User: A methionine directly after a proline marks this site on a flavodoxin domain-containing protein from Conexibacter. How do mutations in an 80-residue minibinder affect its fit there?

Target: MSHSILVAYASRNGSTREVAETVKRVLDAGGEPAAMRPVLEAKDLSGFRGVVLGGSIYRAALQQEAMLFLKRHHETLTQLPLAIFALGPIKNDPDEWARSRRQLDASLAELPGLRVRSIAVFGGVIVPHRLPHPMNQLPPSDNRDWSAIKAWAREARVALMQP

Starting binder: SEEFERLFSKLSPHKKSKLEKIIRESPDIVTEKNAILAAKLLNNGADADELFKDVSAFSKSGMNSSALSVLLSIKLAESQ

A model of the two together, with the target as the first chain:
């Protein structure tokens, strides 16, 4: 089967991968068959009409592996439409959501000319038993809004297919 | 902010010095809100050297400012 969209993702605890899986299902259901690959395995973008990139916000920036994907494919992504999502905030605080979006925007500004058609920030996931002290003192939480993720995936599908 | 300056002014010289170091060395995660929470913790008796170590570990981990806010809020609630 030929795929129309590539969903490339960088994920350390699996939470971003699960969002990417949901995005793929929404794209498939909307008539845009999607391939899903980790960013380190996404070496050839030929044949796709659009790309979705997923990552997390670490150290006030988009995750390094996602940034390396953008750098590697920069010339192609100035011509191929791109939609981006990032997981970040773990509480419902408008200032933290605005900060996360600014951090994502600043990361993308390092690579001028990317054809970004849609951007979203979603809540992140804390798995404390996998974290060292003192981060392991955080409560477990899953702040992903699956309705918002699905709605965004539908919007991103439309945005990526525009001329 | 006025709230931060009020809380900061009450701190011992050692706690002031450590809080300044925390803010200087971890600016991406020590937002104004987190600085206020840290100042409250120090005024409630938290150990400044331990707080510095904890914030430094957060900074090195790459966790975001909202994760630090949650941790500091929990510690503050426990101190009251």
């Amino acid at each position: 089967m030929s795929h129309s969209i590539l969903v490339a993702y960088a994920s350390r605890n699996g939470s971003t991968r699960e969002v990417a899986e949901t995005v793929k299902r929404v794209l498939d259901a909307g008539g845009e068959p999607a391939a899903m690959r980790p960013v380190l395995e996404a070496k050839d973008l030929s044949g796709f009409r659009g790309v979705v990139l997923g990552g997390s916000i670490y150290r006030a920036a988009l995750q390094q592996e996602a940034m390396l994907f953008l750098k590697r494919h920069h010339e192609t992504l100035t011509q191929l439409p791109l939609a981006i999502f990032a997981l970040g905030p773990i509480k419902n605080d408008p200032d933290e959501w605005a900060r996360s979006r600014r951090q994502l925007d600043a990361s993308l500004a390092e690579l001028p000319g990317l054809r970004v058609r849609s951007i979203a920030v979603f809540g992140g996931v804390i798995v404390p038993h996998r974290l060292p002290h003192p981060m392991n003192q955080l409560p477990p939480s899953d702040n992903r809004d699956w309705s918002a993720i699905k709605a965004w995936a539908r919007e991103a599908r439309v945005a990526l297919m525009q001329p | 902010s006025e709230e931060f300056e009020r809380l900061f002014s009450k701190l011992s010289p050692h706690k002031k010095s450590k809080l300044e170091k925390i803010i200087r060395e971890s600016p991406d995660i020590v937002t104004e809100k987190n600085a206020i929470l840290a100042a409250k913790l120090l005024n409630n008796g938290a150990d400044a050297d331990e707080l510095f170590k904890d914030v430094s570990a957060f900074s090195k981990s790459g966790m975001n400012s909202s994760a630090l806010s949650v941790l500091l809020s929990i510690k503050l609630a426990e101190s009251q």

Reply: That methionine is the target's Met135, which forms a nonpolar patch with Pro134, Leu138 and Pro139. The binder's fourth and fifth helices cover it, and the loop between them meets target Arg59 and Gly88. All structures and binding effects here are computed, not measured. Each round mutates the reference, the best binder so far.

User: What does Ala57→Tyr do? This fourth-helix alanine rests on target Pro134.

Reply: It brings a large predicted loss. Tyrosine reaches target Pro132, Pro134 and Met135, but its ring is probably too bulky to let the helix sit comfortably.

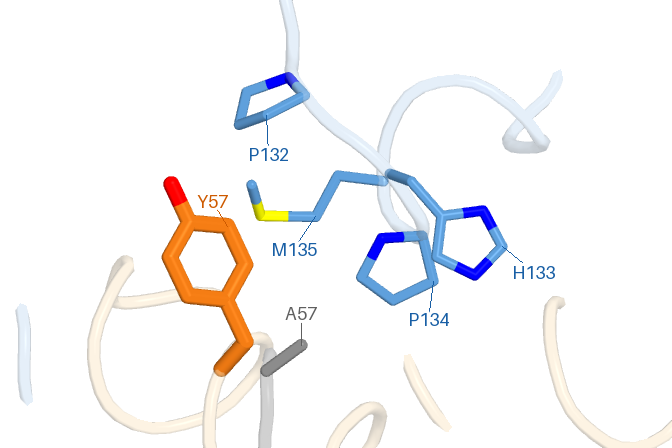
Ala57→Tyr beside target Pro132, Pro134 and Met135, with the old side chain gray, the new one orange and target residues blue. These views use one predicted model apiece and draw its polar contacts as dashes; the text counts only contacts that most of the models share.

User: And Ala67→Gln, in the fifth helix? Alanine only grazes target Ile90 and Leu138.

Reply: It ranks lower. Glutamine presses against target Ile90 and Ile126, likely poor company for a polar amide. Binder Asn64 also loses its hydrogen bond to the target's Gly88 backbone.

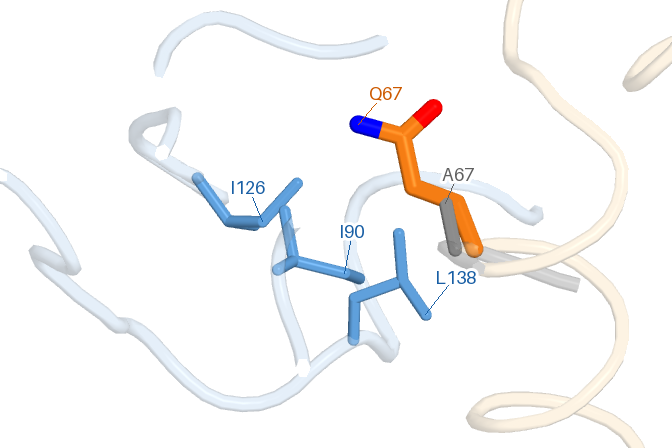
Ala67→Gln with target Ile90, Ile126 and Leu138.

User: Next is Val70→Gln, a turn further along, where valine lies against target Ile90, Leu138 and Pro139.

Reply: Computed binding goes down. Glutamine keeps those neighbors, but binder Ser66 loses hydrogen bonds to target Ile90 and Glu96. A longer, polar side chain may unsettle the helix.

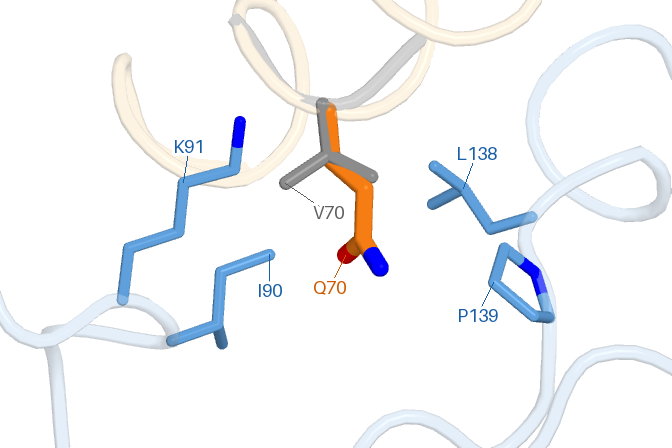
Val70→Gln among target Ile90, Leu138 and Pro139.

User: What about Thr31→Ala? This loop threonine leans on target Arg99.

Reply: The mutant is inferior by the score. Alanine hardly reaches the arginine, suggesting that threonine's extra bulk supports this edge of the interface.

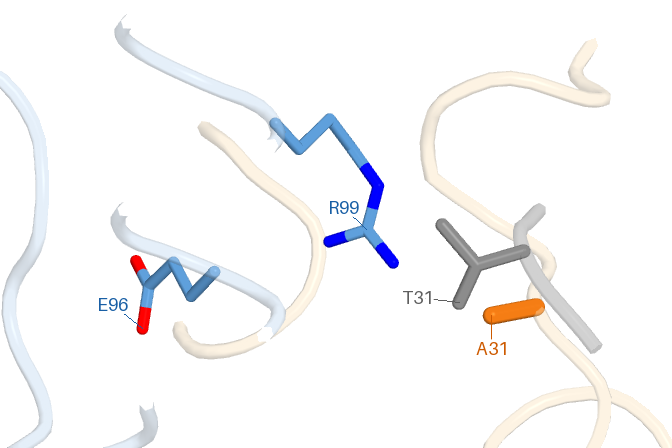
Thr31→Ala near target Glu96 and Arg99.

User: Asp54→Gly removes a fourth-helix side chain that touches target Pro134. What follows?

Reply: A predicted loss. Glycine scarcely contacts the proline, and its flexibility may also loosen the helix.

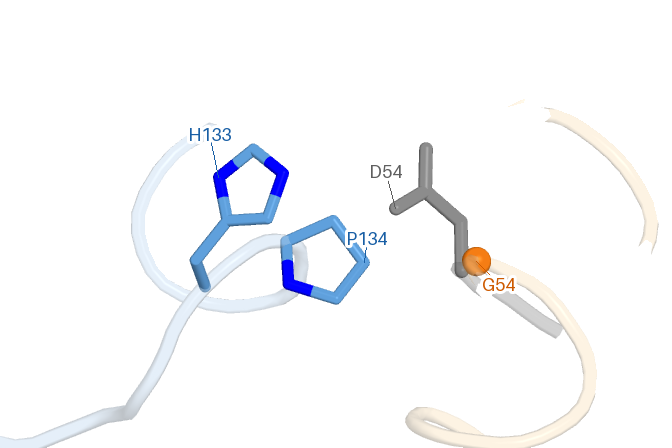
Asp54→Gly beside target His133 and Pro134.

User: How does Val70→Glu + Leu71→Ile fare? Valine touches target Ile90, Leu138 and Pro139, and the neighboring leucine touches Pro134.

Reply: The pair ranks lower. Glutamate forms a salt bridge with target Lys91 but leaves Ile90, while isoleucine trades Pro134 for target Gln137 and Leu138. Lost nonpolar packing may outweigh the bridge, though either mutation could be responsible.

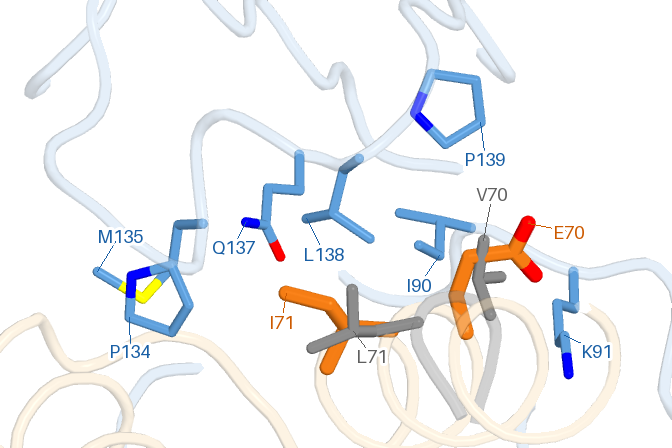
Val70→Glu + Leu71→Ile with target Ile90, Lys91, Pro134, Gln137 and Leu138.

User: Ser61→Glu comes at the end of the fourth helix, where serine touches target Met135.

Reply: It is predicted to strengthen binding and becomes the reference. Glutamate spans target Pro132 and Met135, so its reach is a likely reason. The backbone at binder Pro27 and Asp28 also gains hydrogen bonds to target Arg99.

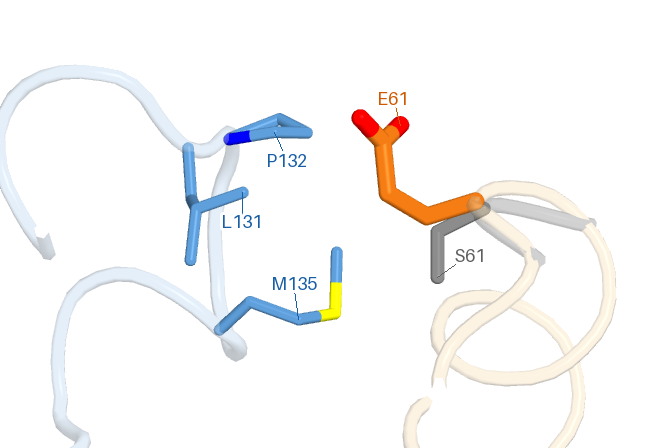
Ser61→Glu near target Leu131, Pro132 and Met135.

User: And Lys60→Gly next door? Lysine's backbone hydrogen-bonds to target Arg59.

Reply: Computed binding goes down. That bond survives, but those from binder Pro27 and Asp28 to target Arg99 disappear. Glycine may make the helix end too flexible.

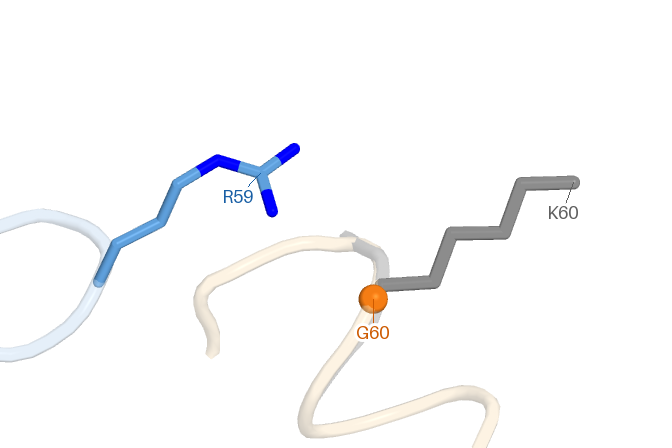
Lys60→Gly beside target Arg59.

User: What of Pro27→Ala + Asp28→Met? Both loop residues bond to target Arg99 through their backbones, and aspartate also touches target Ala60.

Reply: This version is inferior by the score. Methionine keeps the Ala60 contact, but both bonds to Arg99 vanish. Losing either proline's rigidity or aspartate's charge could explain that.

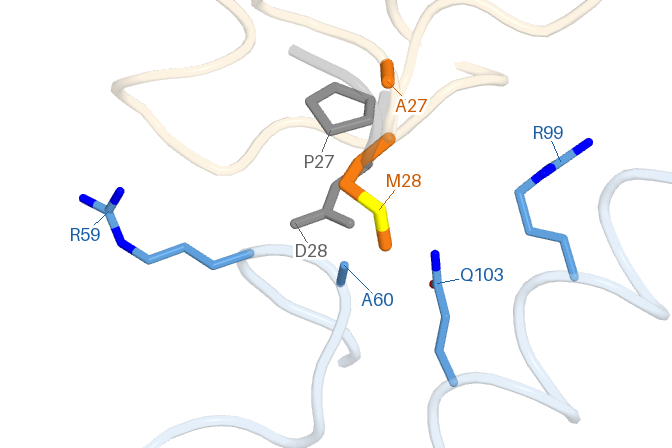
Pro27→Ala + Asp28→Met with target Ala60 and Arg99.

User: Now Ala67→Leu + Leu71→Met. Alanine brushes target Ile90 and Leu138; leucine here only skims target Pro134, Gln137 and Leu138.

Reply: The pair ranks far lower, and the prediction cannot place the binder reliably. Crowding at binder position 67 would fit the earlier glutamine result, but methionine's share is unknown.

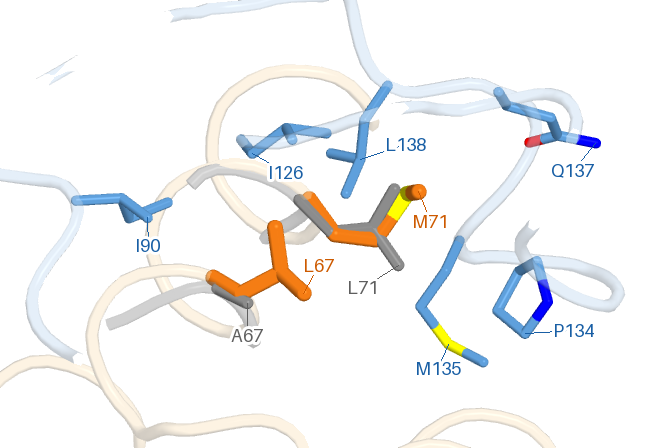
Ala67→Leu + Leu71→Met with target Ile90, Ile126, Pro134 and Leu138.

User: What happens with Phe58→Asp? This fourth-helix ring covers target Pro134, Met135 and Leu138.

Reply: The predicted loss is large, and no dependable binding arrangement emerges. A small, charged carboxylate is presumably a poor substitute for a ring on such a greasy surface.

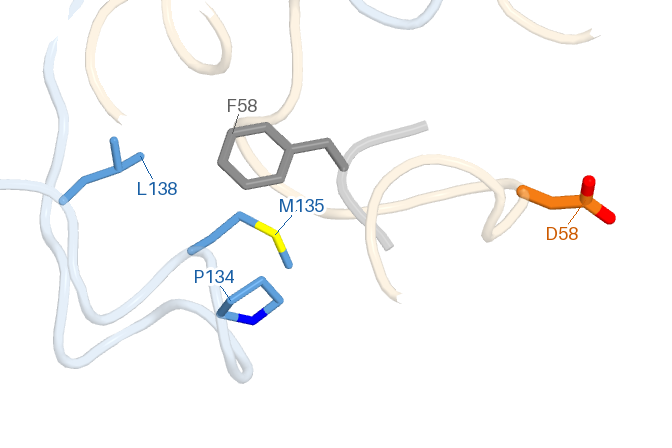
Phe58→Asp laid onto the earlier design's pose, beside target Pro134, Met135 and Leu138.

User: And Ile74→Met? This fifth-helix isoleucine sits on target Pro139.

Reply: Computed binding is about level, so isoleucine stays. Methionine touches the same proline, suggesting that either nonpolar side chain serves.

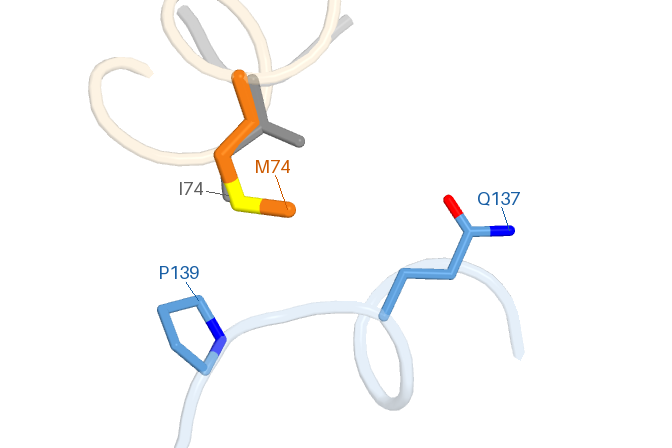
Ile74→Met near target Gln137 and Pro139.

User: Consider Phe52→Glu + Asn64→Gln. The fourth-helix phenylalanine has no lasting target contact, and the loop asparagine bonds to the backbone of target Gly88.

Reply: Together they give a predicted gain and become the reference. Glutamine nestles against target Ile57 and Gly88, hydrogen-bonding to the Ile57 backbone and to target Ser100. Its extra length plausibly helps, but the glutamate, though it makes no steady contact, may contribute too.

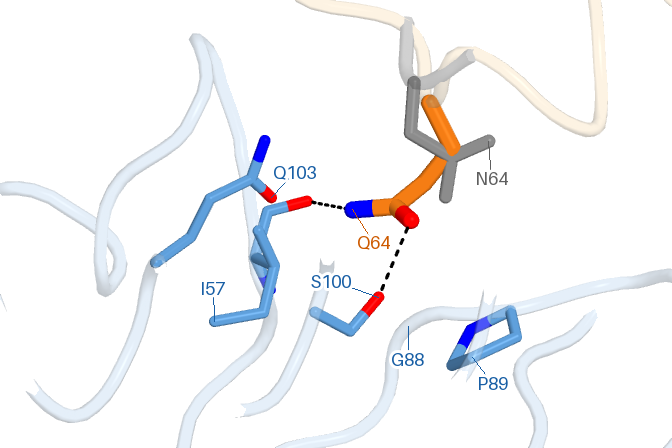
Asn64→Gln with target Ile57, Gly88 and Ser100.

User: What about Ser65→Lys + Val70→Met, in the fifth helix? Serine hydrogen-bonds to target Glu96, and valine now touches target Lys91, Leu138 and Pro139.

Reply: The pair is predicted to weaken binding sharply. Lysine gives up the Glu96 bond and lies against target Arg99, a like charge. Methionine touches target Ile90 but leaves Leu138, and binder Lys33 loses its salt bridge to target Asp93. Either larger side chain might be displacing the binder.

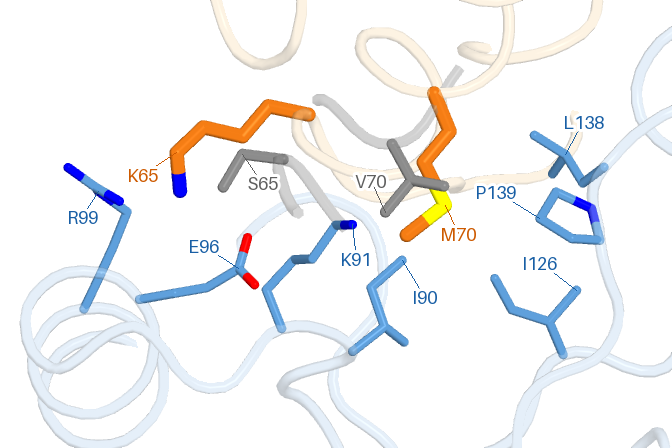
Ser65→Lys + Val70→Met with target Ile90, Glu96, Arg99 and Leu138.

User: How does Leu71→Trp compare? Leucine currently rests on target Pro134.

Reply: It is superior by the score and becomes the reference. Tryptophan keeps Pro134 and adds a hydrogen bond to target Gln137; its ring probably suits this boundary between nonpolar and polar surface. Binder Gln64 meanwhile switches its backbone partner from target Ile57 to Gly88.

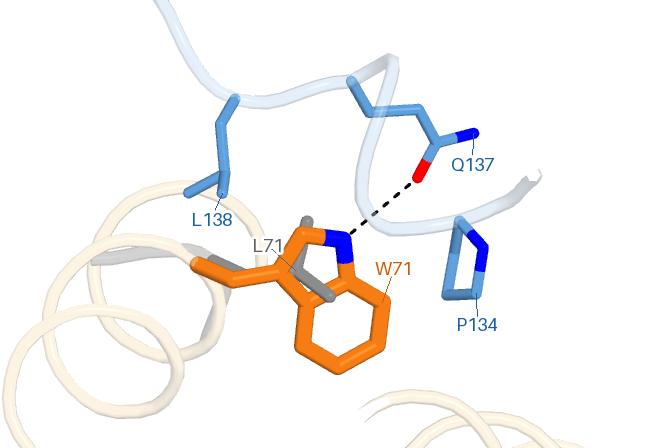
Leu71→Trp beside target Pro134, Gln137 and Leu138.

User: And Asp54→Glu, where aspartate still touches target Pro134?

Reply: The ranking is essentially unchanged, and aspartate stays. Glutamate makes the same contact, so its extra length apparently adds little.

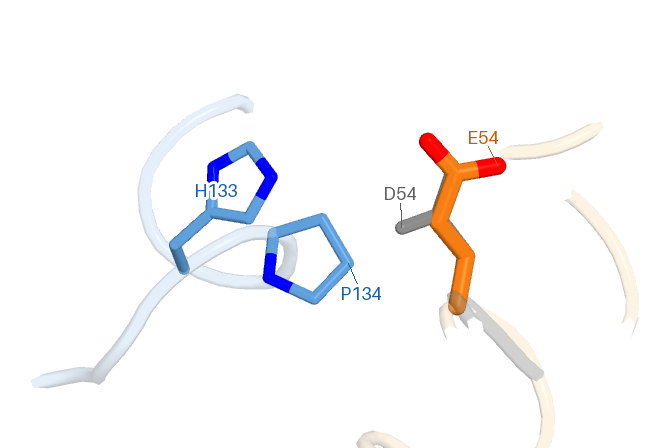
Asp54→Glu near target His133 and Pro134.

User: What does Glu61→Trp do? Glutamate lies across target Pro132 and Met135.

Reply: It ranks about the same, so glutamate remains. Tryptophan keeps both contacts, adds target Leu131 and makes a backbone hydrogen bond with target Arg12. The tie suggests that reach matters more here than charge.

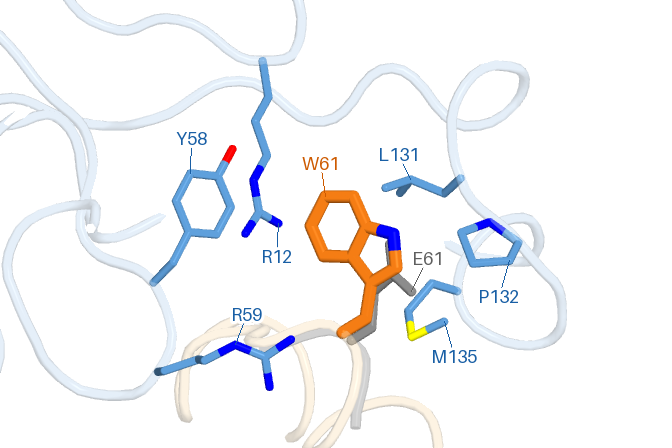
Glu61→Trp with target Arg12, Leu131, Pro132 and Met135.

User: Which design is best overall?

Reply: The one carrying Phe52→Glu + Ser61→Glu + Asn64→Gln + Leu71→Trp. It ranks far higher than the start, and its interface is predicted with confidence.

Final binder: SEEFERLFSKLSPHKKSKLEKIIRESPDIVTEKNAILAAKLLNNGADADELEKDVSAFSKEGMQSSALSVWLSIKLAESQ

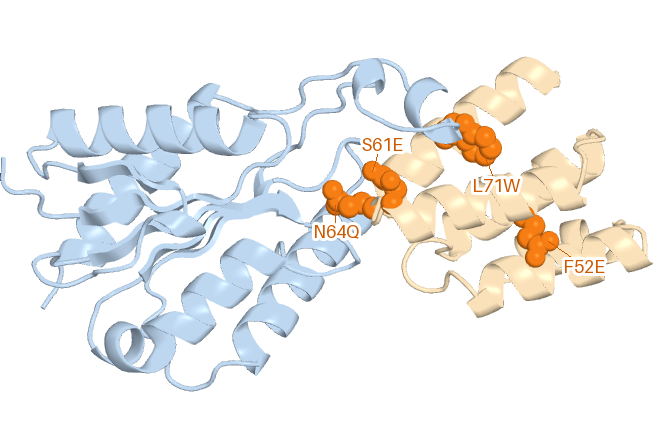
The final complex, with the target pale blue, the binder pale orange and side chains that differ from the start as orange spheres.

User: So what does this target want from a binder?

Reply: The predictions favor nonpolar cover for its central patch: binder Phe58 over target Pro134 and Met135, compact Val70 among target Ile90, Leu138 and Pro139, and isoleucine or methionine at binder position 74. At the rim, they favor Trp71 bonding to target Gln137, a long side chain at 61 reaching target Pro132, and an acidic one at 54 against target Pro134.

Around that patch, the favored binder has Ser65 and Ser66 bonding to target Glu96, Thr31 against target Arg99, and Lys33 paired with target Asp93 and Asp95. It keeps Pro27 and Asp28, and its Gln64 reaches target Gly88 and Ser100, although that mutation's predicted gain is shared with Glu52.

The predictions argue against enlarging binder Ala57 or Ala67, placing charge at 58, putting long or polar side chains at 70, and using glycine at 54 or 60.